Swaps in an antibody Fv against a bacterial glycine cleavage system H protein

The target is the glycine cleavage system H protein from Bacteria, and the binder is an antibody Fv made of a VH and a VL chain, each numbered sequentially from its first residue.

Target sequence: MAEYLYNKTHEYLARKDGEYTVGISEFAVQELGDITFVELPAAGSEFRRGEPFATVESVKAVSEVYAPVDMAIVSVNEELAEHPELLNEDPLGNGYFAVVRVMDQSQISDLISDEDYKAMDKSGN

Starting Fv, the first running best: VH: EVQLVESGGGLVQPGGSLRLSCAASGFRFNNYAMNWVRQAPGKGLEWVSYITSLGRRIYYADSVKGRFTISRDNAKNSLYLQMNSLRAEDTAVYYCARGAGDIRGFRWFDHWGQGTLVTVSS VL: DIQLTQSPSSLSASVGDRVTITCQASQDIDDYLNWYQQKPGKAPKLLIYDADTLQTGVPSRFSGSGSGTDFTFTISSLQPEDIATYYCQQFDQPTLFTFGGGTKVEIK

Modelled complex:
């Protein structure tokens, strides 16, 4: 079972089968609408928490996707780059952006649980 | 404190070229999309060009396509505008502007430089 | 192409007056409409984004409203330092960014 943790800008860090993946939440995809383009980083790139590591373009907008933790890119989801609609169809699964190595494990405790994230969005923060 | 400082403006003849620079400080430059916006003397504002934070998506106003090239150097915290085949109607103050937005994308300009004047005249 | 029509193009009012400026979009742009202030000889400054949200540090006498095609910018009590030209601005694909023609505000 994947365990999903979020930041305030609606990116997630998930642990599945001993690996960490990053992507954007279902809420973020809903707000963006139909995704037409995703630009992914190069494998081996490193990003500090809060730095943009990817760009998403929808029919309405161009948005930056921010690193939820200090991380190094292990591999990227090439299927997402070729089929950006995967982000609309399955953002938490096949629509993931990258497999990453978390460079500062202490930052994980700063992320928001799935339950708190859902409550936070409804409060209008 | 966010600061954007434009330079490189001046007097140039029609058909000439000029390169504008914008030096950024007080924020993480590579977190933001950047823009050029211009204002002809006595006229309103006209958006010129936009470049995403990673520099991979670039957009131009129709009036400048094929003549102007926007670029950025994130290591130097700098934004550039290469202007070729200049015309009299390109005469304007050119502003560097930081793009801002939220989950629905970049939609507004939250910080502006003081501008640099480009005059295209014989 | 999305066009923004600002009205009026200029106005004069007294200190303390309520000032209202309108911006009309040629197509529905949801709430993707922003307002800027430009004082003479200065760069523009963002006041309001997404139709009605006040930028940090902007005085509460400034406000905005509207959605779709019709938008309104209001100064509840005009101050001497509010002498400026005010611009609306929109974003929408594929037009990207456009500005209204501006409204010059002067004090009587």
């Amino acid at each position: 079972m994947a365990e999903y943790l979020y930041n305030k800008t609606h990116e997630y860090l998930a642990r599945k089968d001993g690996e960490y993946t990053v992507g954007i939440s279902e809420f973020a995809v809903q707000e963006l609408g139909d995704i037409t383009f995703v630009e992914l980083p190069a494998a081996g790139s490193e990003f500090r928490r809060g730095e943009p590591f990817a760009t998403v373009e929808s029919v309405k907008a161009v948005s930056e996707v921010y690193a939820p933790v200090d991380m190094a890119i292990v591999s990227v989801n090439e299927e997402l780059a070729e089929h950006p609609e995967l982000l609309n169809e399955d953002p938490l699964g096949n629509g993931y952006f990258a497999v990453v190595r978390v460079m500062d494990q202490s930052q994980i405790s700063d992320l928001i649980s799935d339950e708190d994230y859902k409550a936070m969005d409804k409060s209008g923060n | 404190e966010v600061q954007l400082v434009e330079s490189g403006g001046g007097l140039v003849q029609p058909g000439g070229s000029l390169r504008l620079s914008c030096a950024a400080s007080g924020f993480r430059f590579n977190n933001y999309a950047m823009n050029w916006v211009r204002q002809a003397p006595g006229k309103g504002l006209e958006w010129v060009s936009y470049i995403t934070s990673l520099g991979r998506r670039i957009y131009y106003a129709d009036s400048v396509k094929g003549r102007f090239t926007i670029s950025r150097d994130n290591a130097k915290n700098s934004l550039y505008l290469q202007m070729n085949s200049l015309r009299a109607e390109d005469t304007a103050v050119y502003y560097c502007a930081r793009g801002a937005g939220d989950i629905r994308g970049f939609r507004w300009f939250d910080h502006w430089g003081q501008g640099t004047l480009v005059t295209v005249s014989s | 192409d999305i066009q923004l029509t600002q009205s009026p193009s200029s106005l004069s009012a007294s200190v303390g007056d309520r000032v209202t400026i309108t911006c009309q979009a040629s197509q529905d742009i949801d709430d993707y409409l922003n307002w800027y202030q430009q004082k003479p000889g200065k760069a523009p400054k963002l006041l309001i984004y997404d139709a009605d949200t006040l930028q940090t540090g902007v005085p509460s006498r400034f406000s905005g409203s509207g959605s779709g095609t019709d938008f309104t910018f209001t100064i509840s009590s005009l101050q001497p330092e509010d002498i400026a030209t005010y611009y609306c601005q929109q974003f929408d694909q594929p037009t990207l960014f456009t500005f209204g023609g501006g409204t010059k505000v002067e004090i009587k």

Structures and outcomes alike were computed, not measured: each effect comes from comparing the interface scores that a structure prediction model gave the designs.

Round 1 made two swaps in CDR-H2 of VH, Arg56 to Tyr and Arg57 to Trp, and was inferior to the running best by the score. Arg56 had formed a salt bridge with the target's Glu39 and a side-chain hydrogen bond to the backbone of Leu40, while Arg57 lay against Phe37 and paired with Glu57. Neither aromatic replacement carries a positive charge, so losing both salt bridges is a likely cause. The model gave no dependable placement for the variant, and the starting Fv was kept.

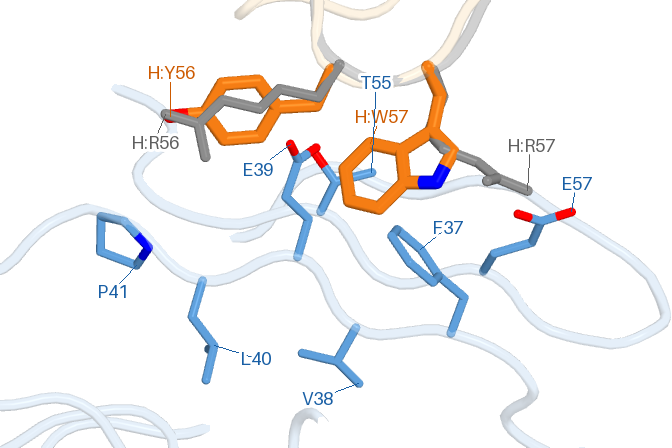
VH Arg56 to Tyr and Arg57 to Trp, with old side chains gray, new ones orange and target residues including Phe37, Glu39 and Glu57 blue; the variant is laid onto the earlier design's pose. Each close-up shows one of several predicted models, with close polar atoms joined by dashes; a bond that most other predictions lack is treated as absent in the text.

Round 2 made four swaps in VH: Ser53 to Thr, Arg57 to Tyr and Tyr59 to Ser in CDR-H2, and Phe106 to Tyr in CDR-H3. Together they were predicted to diminish binding, and none was carried forward. Ser53 had made two hydrogen bonds to Glu64, one from its backbone and one from its side chain. Tyr59 had hydrogen-bonded to Glu57, Arg57 had paired with that same acid, and Phe106 had shared a backbone-to-backbone hydrogen bond with Val62. Tyrosine at 57 cannot replace the lost charge, which may have contributed, but four simultaneous swaps cannot be told apart, and the new contacts were not reliably modelled.

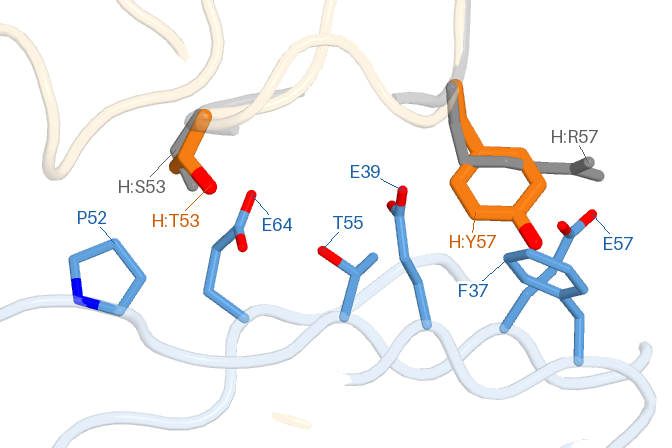
VH Ser53 to Thr and Arg57 to Tyr near target residues Phe37, Glu57 and Glu64, with the variant laid onto the earlier design's pose.

Round 3 exchanged two neighbors in CDR-H2 of VH, Ser53 to Val and Leu54 to Val, and was predicted to be strongly deleterious. Leu54 had rested on the target's Phe53, and Ser53 had bonded to Glu64. Valine has no polar group to offer that glutamate, a plausible part of the loss, although the pair was not separated and its pose was uncertain. The starting Fv remained the running best.

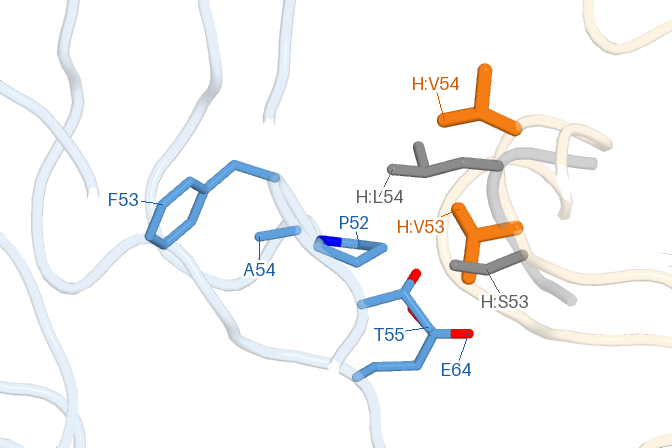
VH Ser53 to Val and Leu54 to Val near target residues Phe53 and Glu64, with the variant laid onto the earlier design's pose.

Round 4 made one swap, VH Arg57 to Gly in CDR-H2, and was far inferior by the score. Because nothing else changed, the drop belongs to this position. Arginine had covered Phe37 and formed a salt bridge with Glu57; glycine has no side chain with which to do either, which probably explains the result, even though the variant's own pose was not trustworthy. Arg57 stayed.

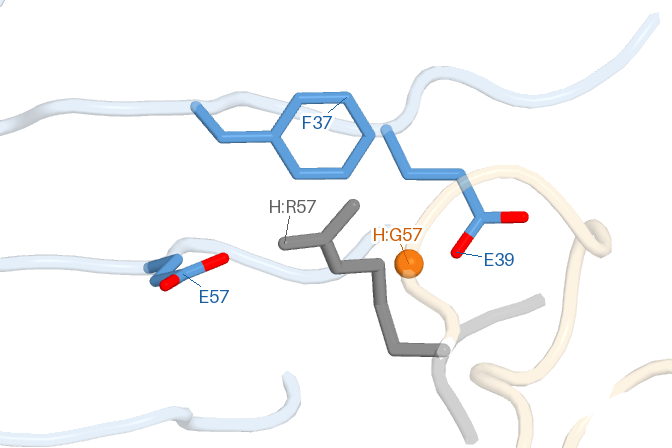
VH Arg57 to Gly, with target residues Phe37, Glu39 and Glu57.

Round 5 combined three VH swaps, Asn31 to Trp in CDR-H1, Leu54 to Lys in CDR-H2 and Phe106 to Ser in CDR-H3, with VL Gln93 to Arg in CDR-L3. The set was predicted to boost binding and became the running best. Asn31 had hydrogen-bonded to the backbone of Gly50 and touched Pro52; Trp31 spread over Arg48, Gly50, Glu51 and Pro52. Lys54 gave up Phe53 for a salt bridge with Glu51. Arg93 of VL settled against Lys60, where Gln93 had made only slight contacts. Ser106, by contrast, lost the backbone bond to Val62. The larger aromatic surface and the new charge pair may have helped, but the gain belongs to the set.

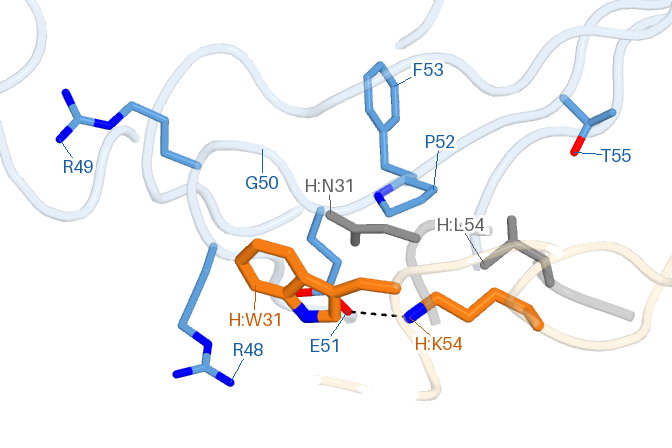
VH Asn31 to Trp and Leu54 to Lys, with target residues Arg48, Gly50, Glu51, Pro52 and Phe53.

Round 6 tested VH Ser53 to Glu alone, and it was predicted to be strongly deleterious. Serine's two hydrogen bonds to Glu64 were still present in the running best. A glutamate here would bring negative charge toward negative charge, and repulsion is the likely reason for the fall, though the model could not place the variant firmly. Ser53 was retained.

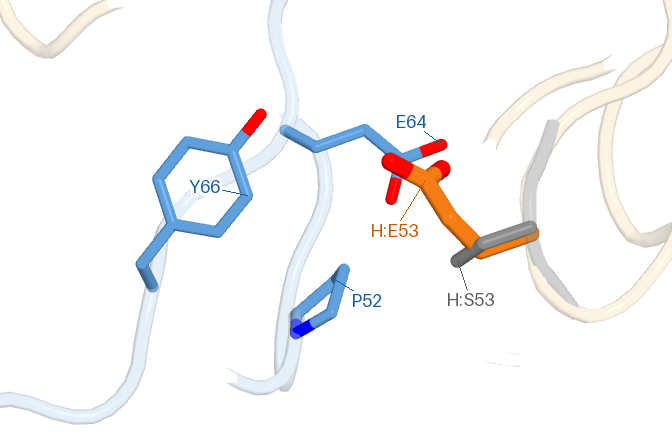
VH Ser53 to Glu near target residues Pro52, Glu64 and Tyr66, with the variant laid onto the earlier design's pose.

Round 7 changed VH Arg56 to Trp in CDR-H2, and this single swap was superior by the score. In the round 5 design, Arg56 touched Glu39 without a salt bridge. Trp56 kept that contact and added Phe53 and Ala54, so the extra nonpolar contact probably accounts for the gain. Arg93 of VL also picked up a backbone-to-backbone hydrogen bond with Lys60. Trp56 joined the running best.

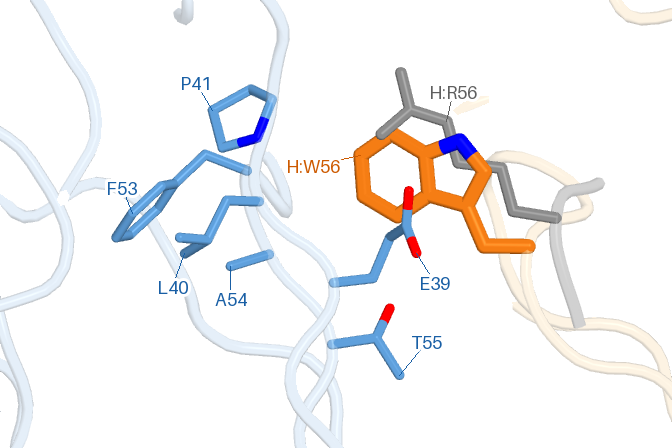
VH Arg56 to Trp, with target residues Glu39, Phe53 and Ala54.

Round 8 altered two adjoining residues in CDR-H3 of VH, Ile103 to Ala and Arg104 to Leu. The pair was predicted to be beneficial and was carried forward. Ile103 had lain against His10, Ala28 and Leu32; Ala103 dropped those contacts, kept its backbone bond to Ser63 and gained a backbone-to-backbone one with Thr9. Leu104 reached His10 and Ala28 as well as Glu31, the only residue Arg104 had touched. A nonpolar side chain seems to suit this spot beside Ala28, though the two swaps were not tested apart. Ser106 also regained its backbone bond to Val62.

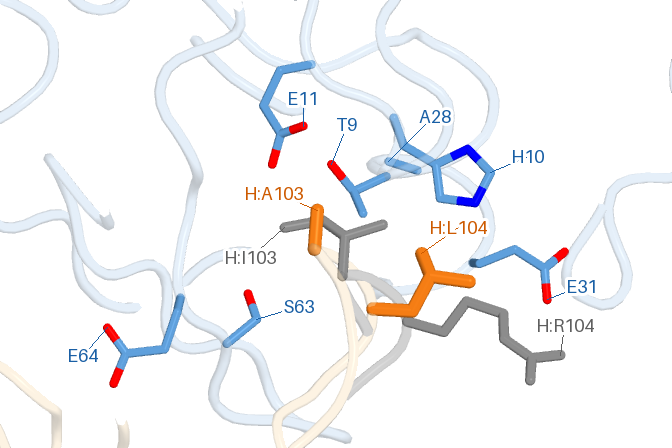
VH Ile103 to Ala and Arg104 to Leu, with target residues Thr9, His10, Ala28, Glu31 and Ser63.

Round 9 put proline at VH position 53 (Ser53 to Pro) and restored isoleucine at 103 (Ala103 to Ile), and was far inferior to the running best. Pro53 still touched Pro52 and Glu64, but both hydrogen bonds to Glu64 disappeared. Ile103 met His10 and lost the backbone bonds to Thr9 and Ser63. The loss of polar contacts at both sites is a reasonable explanation, without showing which swap mattered more. Neither was kept.

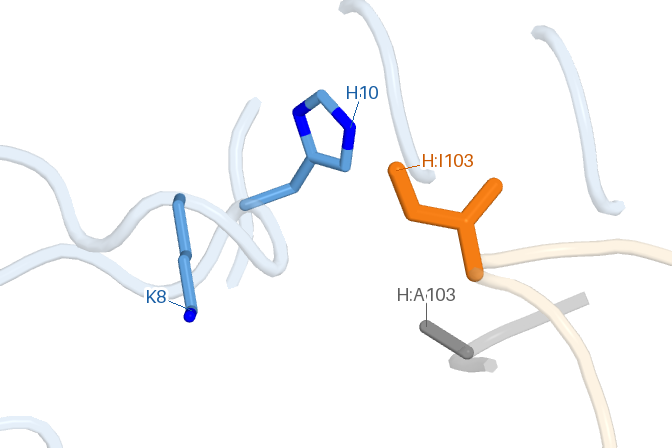
VH Ala103 to Ile, with target residues Lys8 and His10 and the old binder laid onto the new pose.

Round 10 joined VH Arg28 to Gln in CDR-H1 with Ser53 to Met in CDR-H2, and was predicted to be deleterious. Arg28 had sat near the like-charged Arg48, and Gln28 made no steady contact. Met53 gained Ala54 and still touched Pro52 and Glu64, yet both hydrogen bonds to Glu64 were gone. Methionine's nonpolar side chain is a poor substitute for serine beside an acid, which may be why the pair fell. The Lys54 salt bridge with Glu51 was lost too, and the running best stood.

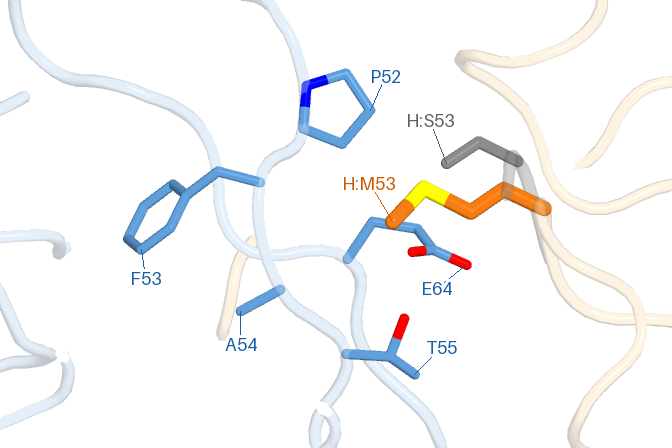
VH Ser53 to Met, with target residues Pro52, Ala54 and Glu64.

Round 11 returned VH position 56 to its original residue, Trp56 to Arg, and was predicted to be neutral. Tryptophan's contacts with Phe53 and Ala54 were exchanged for a salt bridge with Glu39. Nonpolar contact and charge pairing appear to be worth about the same here, in this later version of the design. Trp56 was kept.

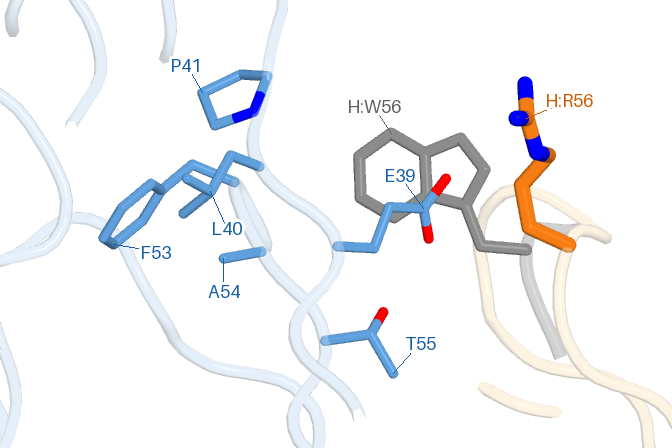
VH Trp56 to Arg, with target residues Glu39, Phe53 and Ala54.

Round 12 changed two CDR-H2 residues of VH, Tyr50 to Asn and Thr52 to Pro, and was inferior by the score. Tyr50 had rested on Val62; Asn50 made no steady contact. Position 52 touched the target only lightly before and after. Asparagine is smaller and more polar than tyrosine, so the lost cover over Val62 may be to blame, but the swaps were not separated. Both were dropped.

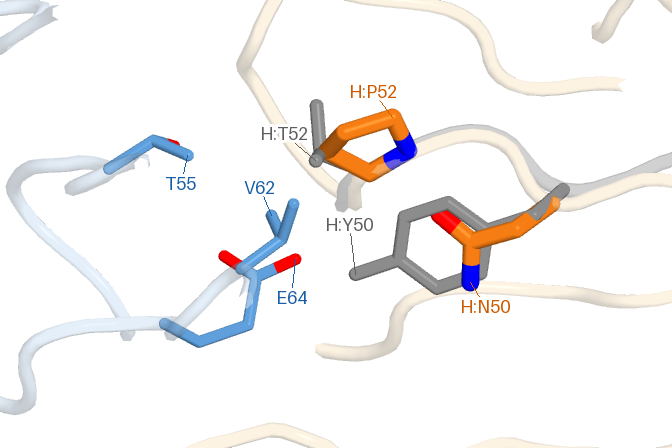
VH Tyr50 to Asn and Thr52 to Pro, with target residues Thr55, Val62 and Glu64.

Round 13 combined VH Trp56 to Ile, Ala103 to Arg and Gly105 to Asp with VL Arg93 to Ile, and was predicted to diminish binding strongly. By now Arg93 of VL paired with Glu57 and hydrogen-bonded around Ser58 and Lys60; Ile93 kept only Lys60 and Ala61. Ile56 retained Glu39 alone, Arg103 lost the bonds to Thr9 and Ser63, and Asp105 stayed as marginal as Gly105. Isoleucine cannot pair with Glu57, one likely factor among several. The running best was unchanged.

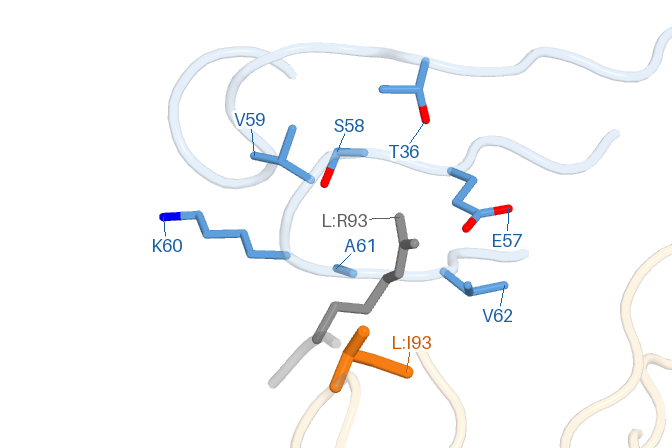
VL Arg93 to Ile, with target residues Glu57, Ser58, Lys60 and Ala61.

Round 14 joined VH Leu104 to His with three VL swaps, Asp31 to Ser, Arg93 to Gly and Leu96 to Trp, and was far inferior by the score. His104 kept Leu104's contacts and added Phe27 and a hydrogen bond to His10, while Trp96 still covered Val62. Asp31 had barely met Ser123, and Ser31 did not. Gly93, however, lost nearly everything Arg93 had made. With no side chain to pair with Glu57, it is the likeliest weak point, though not an isolated one. All four swaps were set aside.

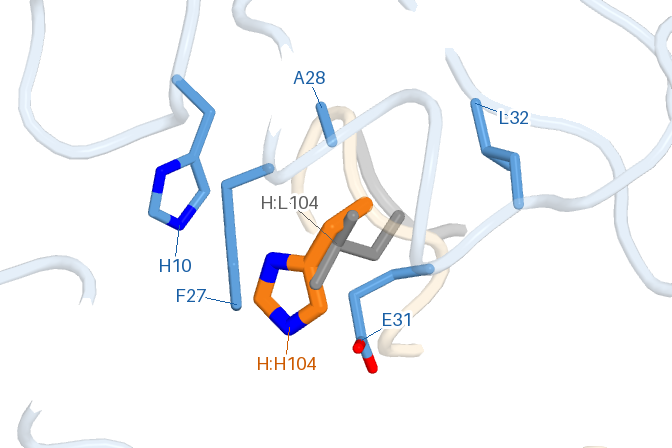
VH Leu104 to His, with target residues His10, Phe27, Ala28 and Glu31.

Round 15 exchanged VH Trp56 for Tyr, and the score was essentially unchanged. Tyr56 still lay on Glu39 but no longer on Phe53 or Ala54, and Leu96 of VL lost its contact with Val62. The contacts alone would suggest a loss, so they do not explain the neutral result. Trp56 stayed.

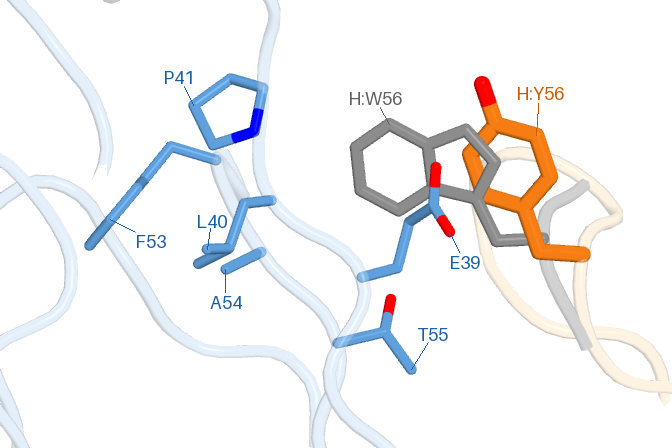
VH Trp56 to Tyr, with target residues Glu39, Phe53 and Ala54.

Round 16 paired VH Ser53 to Leu in CDR-H2 with Gly105 to Pro in CDR-H3, and was predicted to be strongly deleterious. Ser53 was still bonded to Glu64, whereas Gly105 had only slight contact with Val62 and Ser63. Leucine has no polar group for the glutamate, a probable contributor, but the proline may also have done harm, and no reliable pose emerged. Neither swap was adopted.

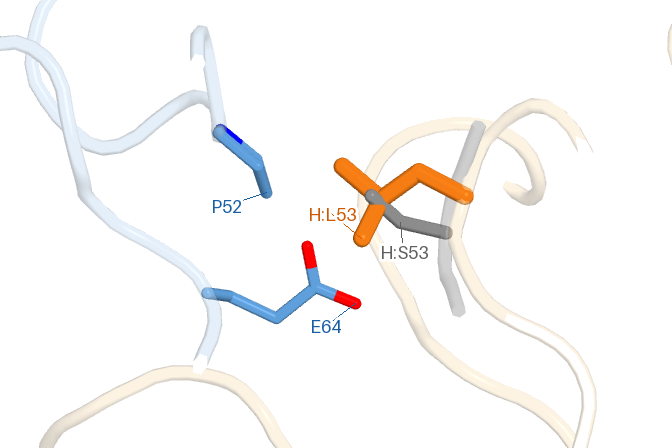
VH Ser53 to Leu near target residues Pro52 and Glu64, with the variant laid onto the earlier design's pose.

Round 17 made two VH swaps, Arg28 to Lys in CDR-H1 and Asp102 to Gly in CDR-H3, and was far inferior by the score. Asp102 had lain against Thr9 and His10, and Gly102, lacking a side chain, touched nothing steadily. Nearby, Ala103 lost its backbone bond to Thr9 and Ser106 its bond to Val62. Losing Asp102 probably mattered, although Lys28 also lost Arg28's place near Arg48. The running best was left as it was.

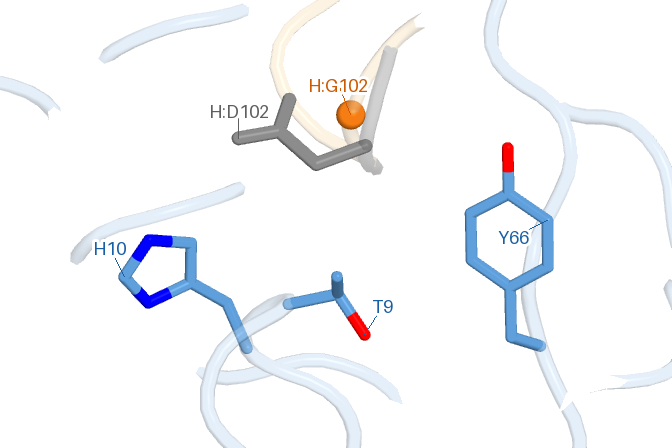
VH Asp102 to Gly, with target residues Thr9, His10 and Tyr66.

The overall best is therefore the design from round 8. It carries VH Asn31 to Trp, Leu54 to Lys, Arg56 to Trp, Ile103 to Ala, Arg104 to Leu and Phe106 to Ser, plus VL Gln93 to Arg, and is predicted to be far superior to the starting Fv.

Best Fv: VH: EVQLVESGGGLVQPGGSLRLSCAASGFRFNWYAMNWVRQAPGKGLEWVSYITSKGWRIYYADSVKGRFTISRDNAKNSLYLQMNSLRAEDTAVYYCARGAGDALGSRWFDHWGQGTLVTVSS VL: DIQLTQSPSSLSASVGDRVTITCQASQDIDDYLNWYQQKPGKAPKLLIYDADTLQTGVPSRFSGSGSGTDFTFTISSLQPEDIATYYCQQFDRPTLFTFGGGTKVEIK

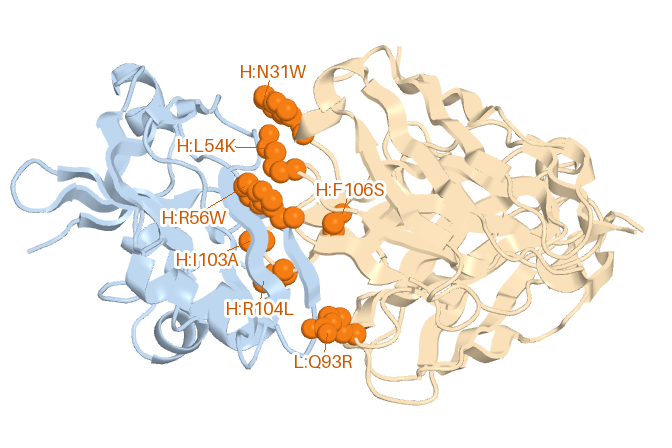
The whole complex, with the target pale blue, the binder pale orange and the side chains that differ from the start shown as orange spheres.

What the predictions favor on this target is a binder that answers its acids with matched partners and covers the nonpolar patches between them. The firmest lessons come from single swaps. VH 57 needs arginine, for Glu57 and Phe37: glycine alone was far worse, and tryptophan and tyrosine fell in company. VH 53 wants a small polar serine beside Glu64. Glutamate alone was far worse, and threonine, valine, proline, methionine and leucine all sat in losing sets. VH 56 is more forgiving: tryptophan first beat arginine, yet arginine and tyrosine later scored about the same.

Other lessons are less certain because the swaps came together. The predictions favor tryptophan at VH 31 over the Gly50 to Pro52 stretch, lysine at VH 54 for Glu51, and arginine at VL 93 for Glu57, where isoleucine and glycine both appeared in far worse sets. In CDR-H3 they favor aspartate at 102, small alanine at 103, leucine at 104 near His10 and Ala28, and serine at 106, where the backbone meets Val62. Tyrosine at VH 50 also appears useful over Val62. The things to avoid are negative charge facing Glu64, the loss of the arginines that pair with Glu57, and bulk at VH 103 that costs the backbone bonds to Thr9 and Ser63.